# Design review: a minibinder for a DUF302 domain-containing protein

The target is a DUF302 domain-containing protein from Parachlamydiales.

Target sequence: MNDSLIVYESPYSVLETTDRIKEVLKKKSIKLFTLIDHSVEAKDNGLDLNEEKLLIFGDPKVGTYLMQENPEIGLELPLKILIWGENGKTRIAHQNLNALKNRYNIVTHAKILENMSLGLPQLITHSLK

Starting binder: SKSDKLFVLPIPFKKDGKNYVVLIMANEDLYEKLKKFVKKDIKSPSNIDLFIKSLGKNKEDTKIYIFPEDSDDVEEITVEELKELLKKQD

Here is the predicted structure of the unmutated complex.
């Protein structure tokens, strides 16, 4: 329950899906800290992995209030979106951010997690139109 | 699995000339069932009734949100509210 993933199907390739999400992050002025290309890392070490990319992004103005309330939630930040290929389909996933309230005893700033939990699905859905 | 994954099913619709998206978050089994209804013509009264019946049977396991496509405004709605929206879509 506390470890739920929120999962989406994309009609685009892993590469196109990733580029679309990056573009929406840019338009919303949300910082992309890094992209980790798991399949390239695997290939560079002689291993085979279907396309899989991890976007690490965030807004320090929002995350700082959460970490001020409970520093341990910093283990879950910045936010992450995973995009991968599975049986000819592209999937997207992220954490259930609303579930972090009880896991990290966030009470004072619970609204921040509630807002993030709604905003991330909107961002992803917008990128796939 | 009950606690491992929630799948998001987006349903675009138009009402009074404005574009909206409904997001249904559901476990994998329900998501696969609902996806089949969306692939059919969701404007058909019989398909709407079947779709709503499936949601109603599982309302404790779902969350339904609606937002305008060009806005950050988000509202949680009930299965009954979704039924009325689908029947009145453009």

All structures and outcomes described here are computed predictions of the binding interface, not measurements.

1. The binder replacements Lys2Tyr, Val8Asp and Val74Tyr give a mutant that ranks worse than the starting design. Asp8 keeps the backbone pairing with target Val7 and adds a hydrogen bond to target Tyr8, while Tyr2 finds contacts near the target's N-terminus. However, Tyr74 loses target Gln122, and binder Leu23 and Met25 lose target Thr125 and Pro121, respectively. Looser packing against this target helix may outweigh the gains.

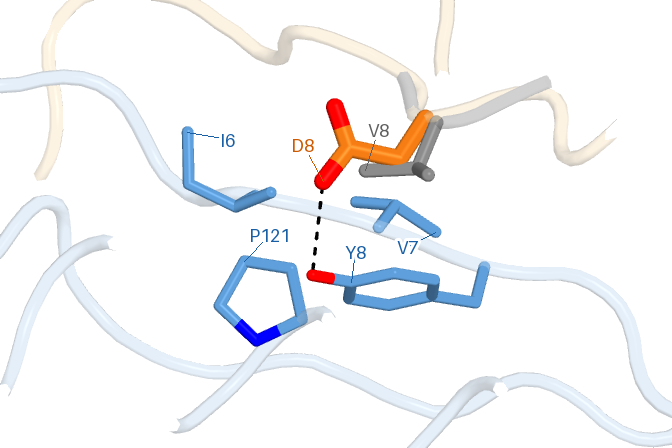
Val8Asp beside target Ile6, Val7, Tyr8 and Pro121, with the old side chain in gray, the new one in orange and target residues in blue. These views use one predicted model apiece and draw its polar contacts as dashes; only those that persist from model to model count as bonds in the text.

2. With Val8Thr and Leu23Met, the modelled interaction gets weaker. Thr8 adds a hydrogen bond to the backbone of target Val7, and Met23 reaches target Tyr8 while keeping Pro121 and Thr125. These contacts do not explain the decline, though burying a polar group at position 8 could be costly here, as in the previous mutant.

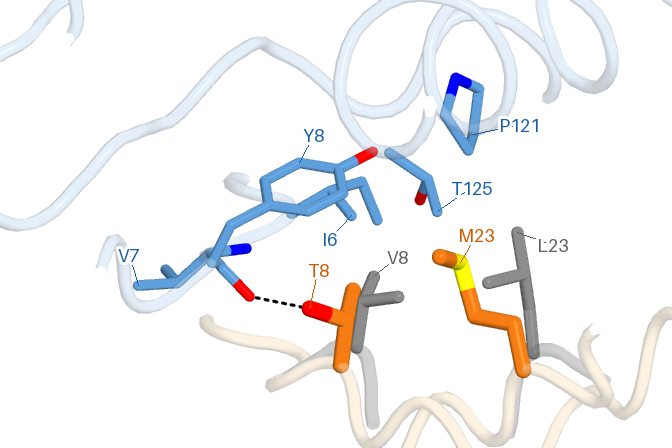
Val8Thr and Leu23Met with target Ile6, Val7, Tyr8, Pro121 and Thr125.

3. Pro12Asn with Phe67Tyr ranks better, and this mutant becomes the parent, the design on which further replacements are made. Asn12 hydrogen-bonds to target Lys129, where proline had no steady contact. Tyr67 still lies against target Gln122 but gives up Thr125, which binder Pro10 now touches. Binder Phe7 also reaches target Arg91, although binder Asp72 loses its salt bridge to target Lys28. Either replacement could account for the gain.

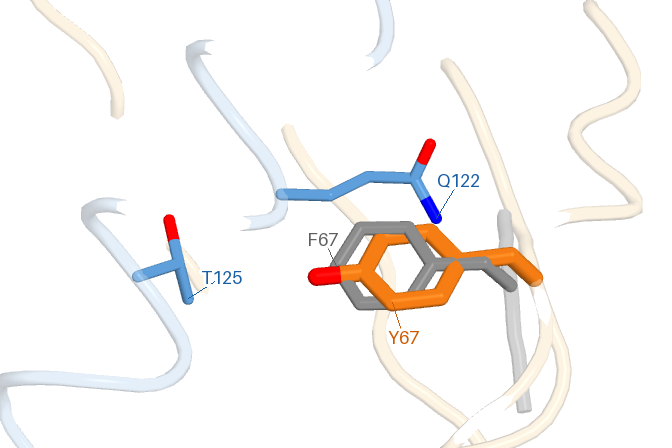
Phe67Tyr with target Gln122 and Thr125.

4. Phe7Arg and Val74Ile make a poorer predicted binder. On the binder's first strand, Phe7 rests against target Val7 and Arg91. Arginine keeps Val7 and forms a salt bridge with target Glu9, but puts a positive charge beside Arg91, which loses its salt bridge to binder Glu28. Ile74 keeps valine's contacts with target Leu118 and Gln122, so repulsion and lost aromatic packing at position 7 seem the likelier causes.

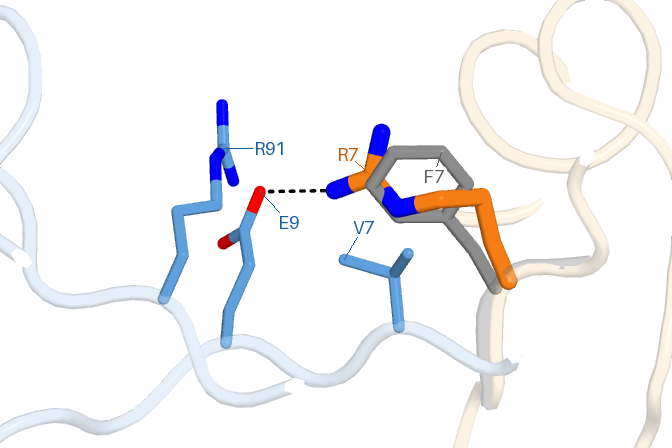
Phe7Arg with target Val7, Glu9 and Arg91.

5. Combining Lys2Asp, Leu23Met and Glu69Asp strengthens the modelled interaction, and all three are carried forward. Met23, on the second strand, adds target Gln122 to leucine's contacts with Pro121 and Thr125. The shorter Asp69 keeps the salt bridge to target Lys129 and gains a hydrogen bond to His126. Binder Tyr67 now hydrogen-bonds to target Thr125 and the Gln122 backbone, while binder Asn12 lets go of Lys129. Asp2 has no steady contact, so a closer fit along the target helix is the plausible source of the gain.

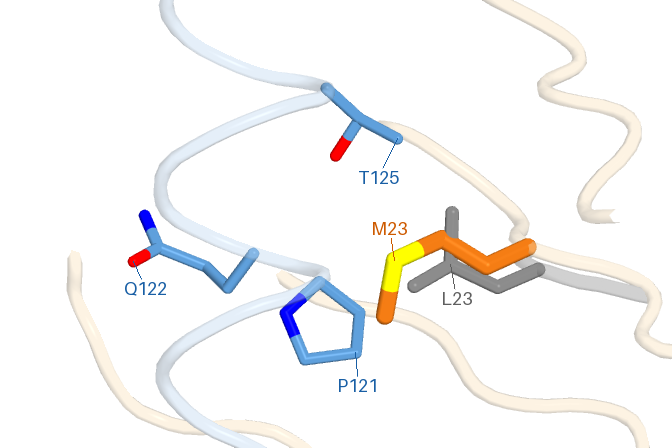
Leu23Met with target Pro121, Gln122 and Thr125.

6. The mutant carrying Met25Phe, Ile48Leu and Asn58Ala ranks worse than the parent. Phe25 keeps target Pro121 and extends to Ile6, while positions 48 and 58 make no steady target contact before or after. Binder Met23 loses target Thr125, and binder Tyr67 loses its bond to the target Gln122 backbone. The fit against the helix appears disturbed, but the replacement responsible cannot be singled out.

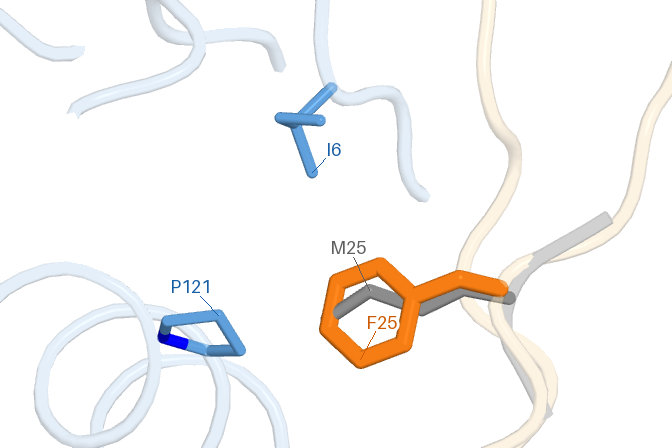
Met25Phe with target Ile6 and Pro121.

7. Leu6Thr with Ile66Val leaves the ranking about the same, so the parent stays. Like leucine, Thr6 pairs through its backbone with target Leu5 and Val7 and lies against Ile6. Position 66 has no steady target contact in either form. Strand pairing relies on main-chain atoms, which may be why a smaller, more polar side chain is tolerated.

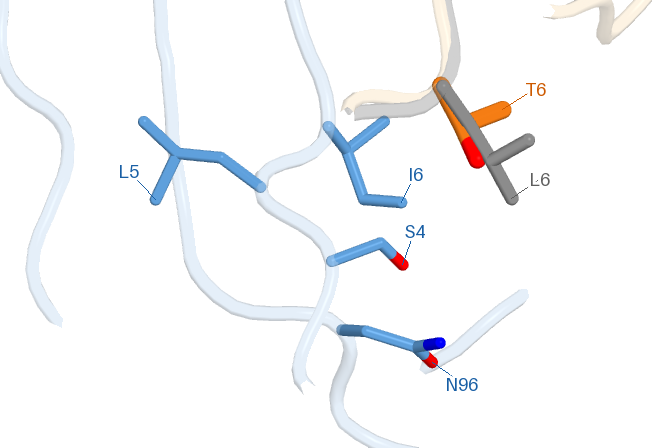
Leu6Thr with target Ser4, Leu5, Ile6 and Asn96.

8. When Phe7Asp accompanies Val74Ile, the mutant is a poorer predicted binder. Asp7 forms a salt bridge with target Arg91 but abandons Val7, and Ile74 again keeps the contacts valine had. Neither charge at position 7 has helped, suggesting that covering target Val7 with a nonpolar ring matters more than an ion pair. Both charged mutants also carry Ile74, however, so it may share the cost.

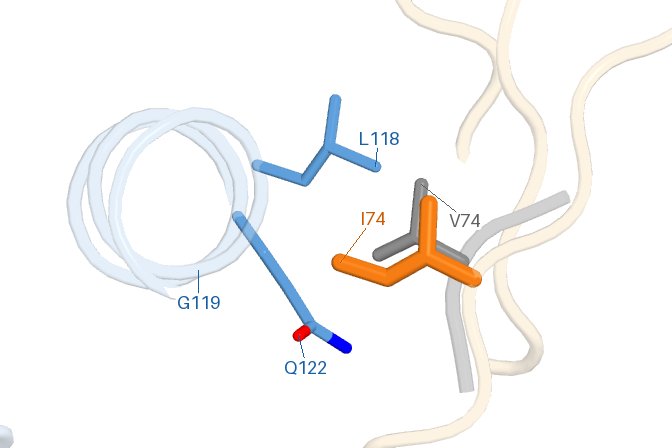
Val74Ile with target Leu118, Gly119 and Gln122.

9. Phe7Tyr, Met23Arg and Met25Glu together rank far worse. Tyr7 retains target Val7, but Arg23 loses target Gln122 and Thr125, and Glu25 only grazes Pro121. Binder Tyr67 also loses its hydrogen bonds to the helix backbone. The area around target Pro121 offers no charged partner to these side chains, so the expense of stripping water from them is a likely contributor.

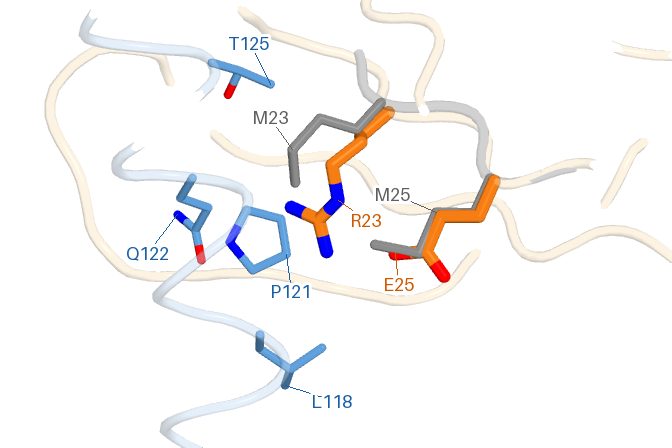
Met23Arg and Met25Glu with target Leu118, Pro121, Gln122 and Thr125.

10. After Ser3Leu and Glu32Pro, the modelled interaction is essentially unchanged, and neither is kept. Leu3 touches target Asp3 and Ser4, where serine had no steady contact. Pro32 removes a negative charge near target Glu9, and binder Tyr31 gains a hydrogen bond to that glutamate. These peripheral gains may be too small to count, or may be offset by placing proline in a binder helix.

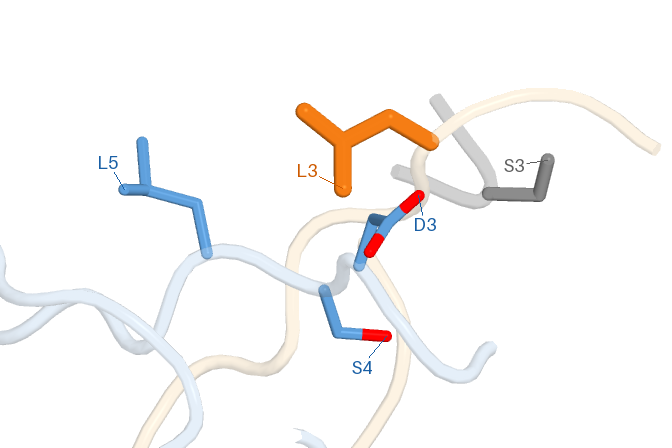
Ser3Leu with target Asp3, Ser4 and Leu5, with the old binder laid onto the new pose.

11. Met25Phe paired with Glu28Tyr gives a better predicted binder, which becomes the parent. Phe25 again spans target Ile6 and Pro121, linking the target's strand and helix with one nonpolar ring, and this time binder Met23 and Tyr67 keep their contacts. Tyr28 only brushes target Arg91, but binder Asp2 gains a salt bridge to it, and binder Tyr31 hydrogen-bonds to target Glu9. Since Phe25 also appears in mutant 6, its value seems to depend on the accompanying replacements.

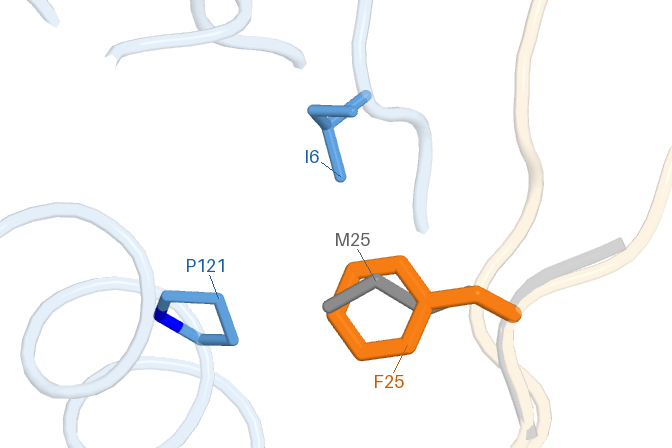
Met25Phe with target Ile6 and Pro121.

12. With Pro10Asp, Tyr65Val and Tyr67Ser, the design ranks worse. Asp10 and Val65 hardly reach target Thr125 and Leu118, against which their predecessors rest. Ser67 hydrogen-bonds to target Gln122 but lacks tyrosine's ring packing and its bonds to Thr125 and the helix backbone. Binder Asp69 also loses its bond to target His126. The smaller side chains on the third strand probably leave the helix poorly covered.

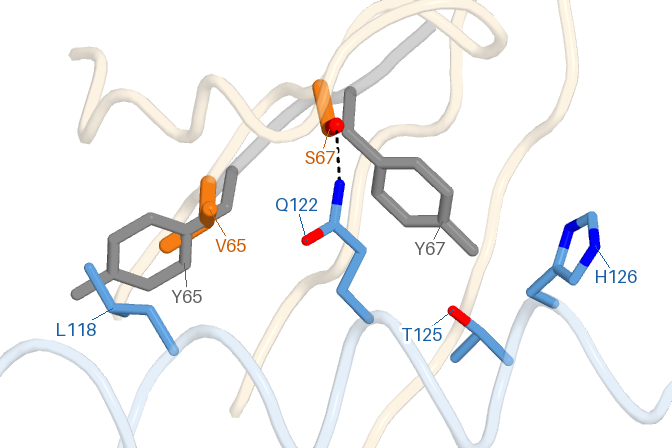
Tyr67Ser and Tyr65Val with target Leu118, Gln122, Thr125 and His126.

13. Phe7Tyr, Met23Leu and Asp69Tyr make the modelled interaction far weaker. Tyr7 keeps target Val7 but loses Arg91, whose salt bridge to binder Asp2 also disappears. Leu23 no longer reaches target Gln122. Tyr69 still leans on target Lys129, but the salt bridge and the hydrogen bond to His126 are gone. Losing the acid beside these target residues is a plausible cause, though Tyr7 is present in mutant 9 as well.

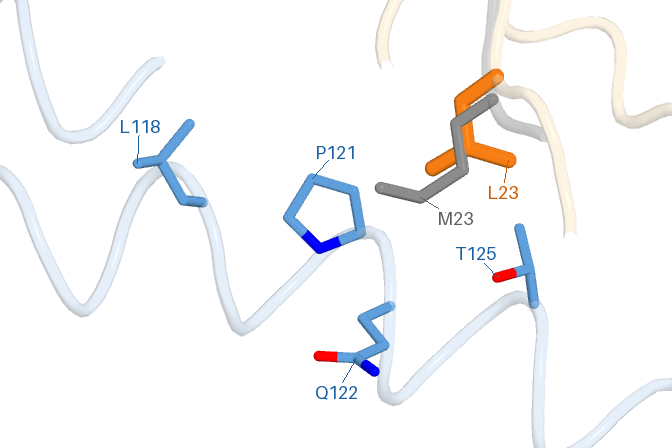
Met23Leu with target Leu118, Pro121, Gln122 and Thr125.

14. The mutant with Leu6Thr and Ser44Glu ranks about level with the parent, which is retained. Thr6 again preserves the strand pairing and the contact with target Ile6, while loop position 44 has no steady target contact either way. This supports the inference that threonine can stand in for leucine at position 6.

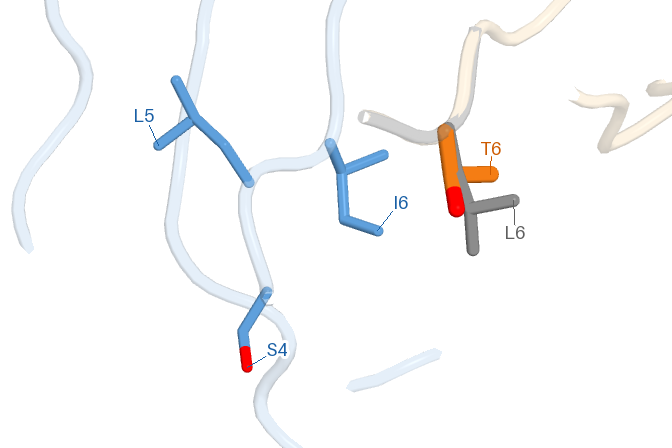
Leu6Thr with target Ser4, Leu5 and Ile6.

15. Val8Lys and Met23Ile yield a far poorer predicted binder. The complex cannot be modelled with confidence, so no new contacts can be assigned. In the parent, Val8 sits against target Tyr8, and Met23 covers target Pro121, Gln122 and Thr125. A long, charged lysine may not fit between the partners, and branched isoleucine may not follow the helix as flexible methionine does.

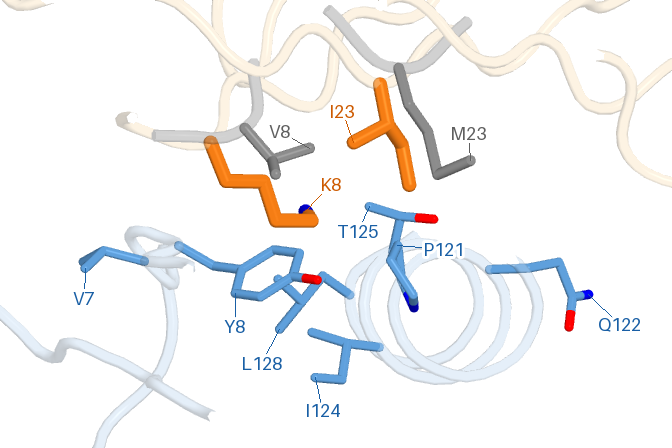
Val8Lys and Met23Ile laid onto the parent's pose, with target Val7, Tyr8, Pro121, Gln122, Ile124, Thr125 and Leu128.

16. Tyr31Gln with Tyr67Phe ranks far worse. Gln31 gives up tyrosine's packing and hydrogen bond with target Glu9, bonding to target Arg91 instead. Phe67 still lies against target Gln122 but, lacking a hydroxyl, loses the bonds to Thr125 and the backbones of Gln122 and His126. Binder Asp69 loses its His126 bond too. Both tyrosines may serve as polar anchors, though their contributions are not separated here.

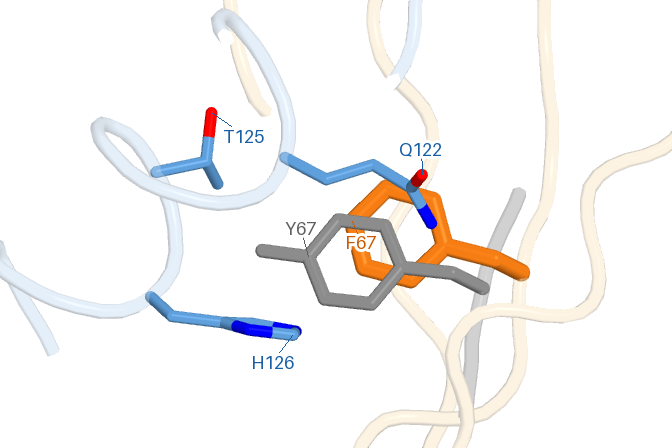
Tyr67Phe with target Gln122, Thr125 and His126.

The best design is mutant 11, which ranks far better than the start and has a confidently predicted interface. It carries Lys2Asp, Pro12Asn, Leu23Met, Met25Phe, Glu28Tyr, Phe67Tyr and Glu69Asp.

Final binder: SDSDKLFVLPINFKKDGKNYVVMIFANYDLYEKLKKFVKKDIKSPSNIDLFIKSLGKNKEDTKIYIYPDDSDDVEEITVEELKELLKKQD

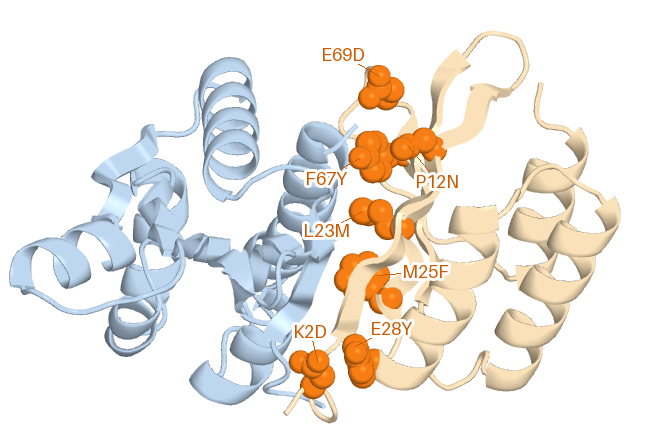
The final complex, with the target in pale blue, the binder in pale orange and side chains that differ from the start as orange spheres.

The predictions favor a binder that pairs with the target strand from Leu5 to Tyr8 and covers the helix from Leu118 to His126. Because every mutant combines replacements, the preferences at single positions are inferences. On the binder's pairing strand, they point to phenylalanine at 7 and valine at 8, with either leucine or threonine at 6. Around target Pro121, they favor nonpolar Met23 and Phe25, with binder Tyr65 and Val74 covering target Leu118.

Polar groups are favored where they have partners: binder Tyr67 toward target Gln122, Thr125 and His126, Asp69 toward target His126 and Lys129, and Tyr31 toward target Glu9. Salt bridges from binder Asp2, Lys35 and Asp72 to target Arg91, Glu9 and Lys28, respectively, line the edges. The predictions argue against charges at binder positions 7, 8, 23 and 25, against shrinking the rings at 65 and 67, and against removing the hydroxyl at 67 or the acid at 69.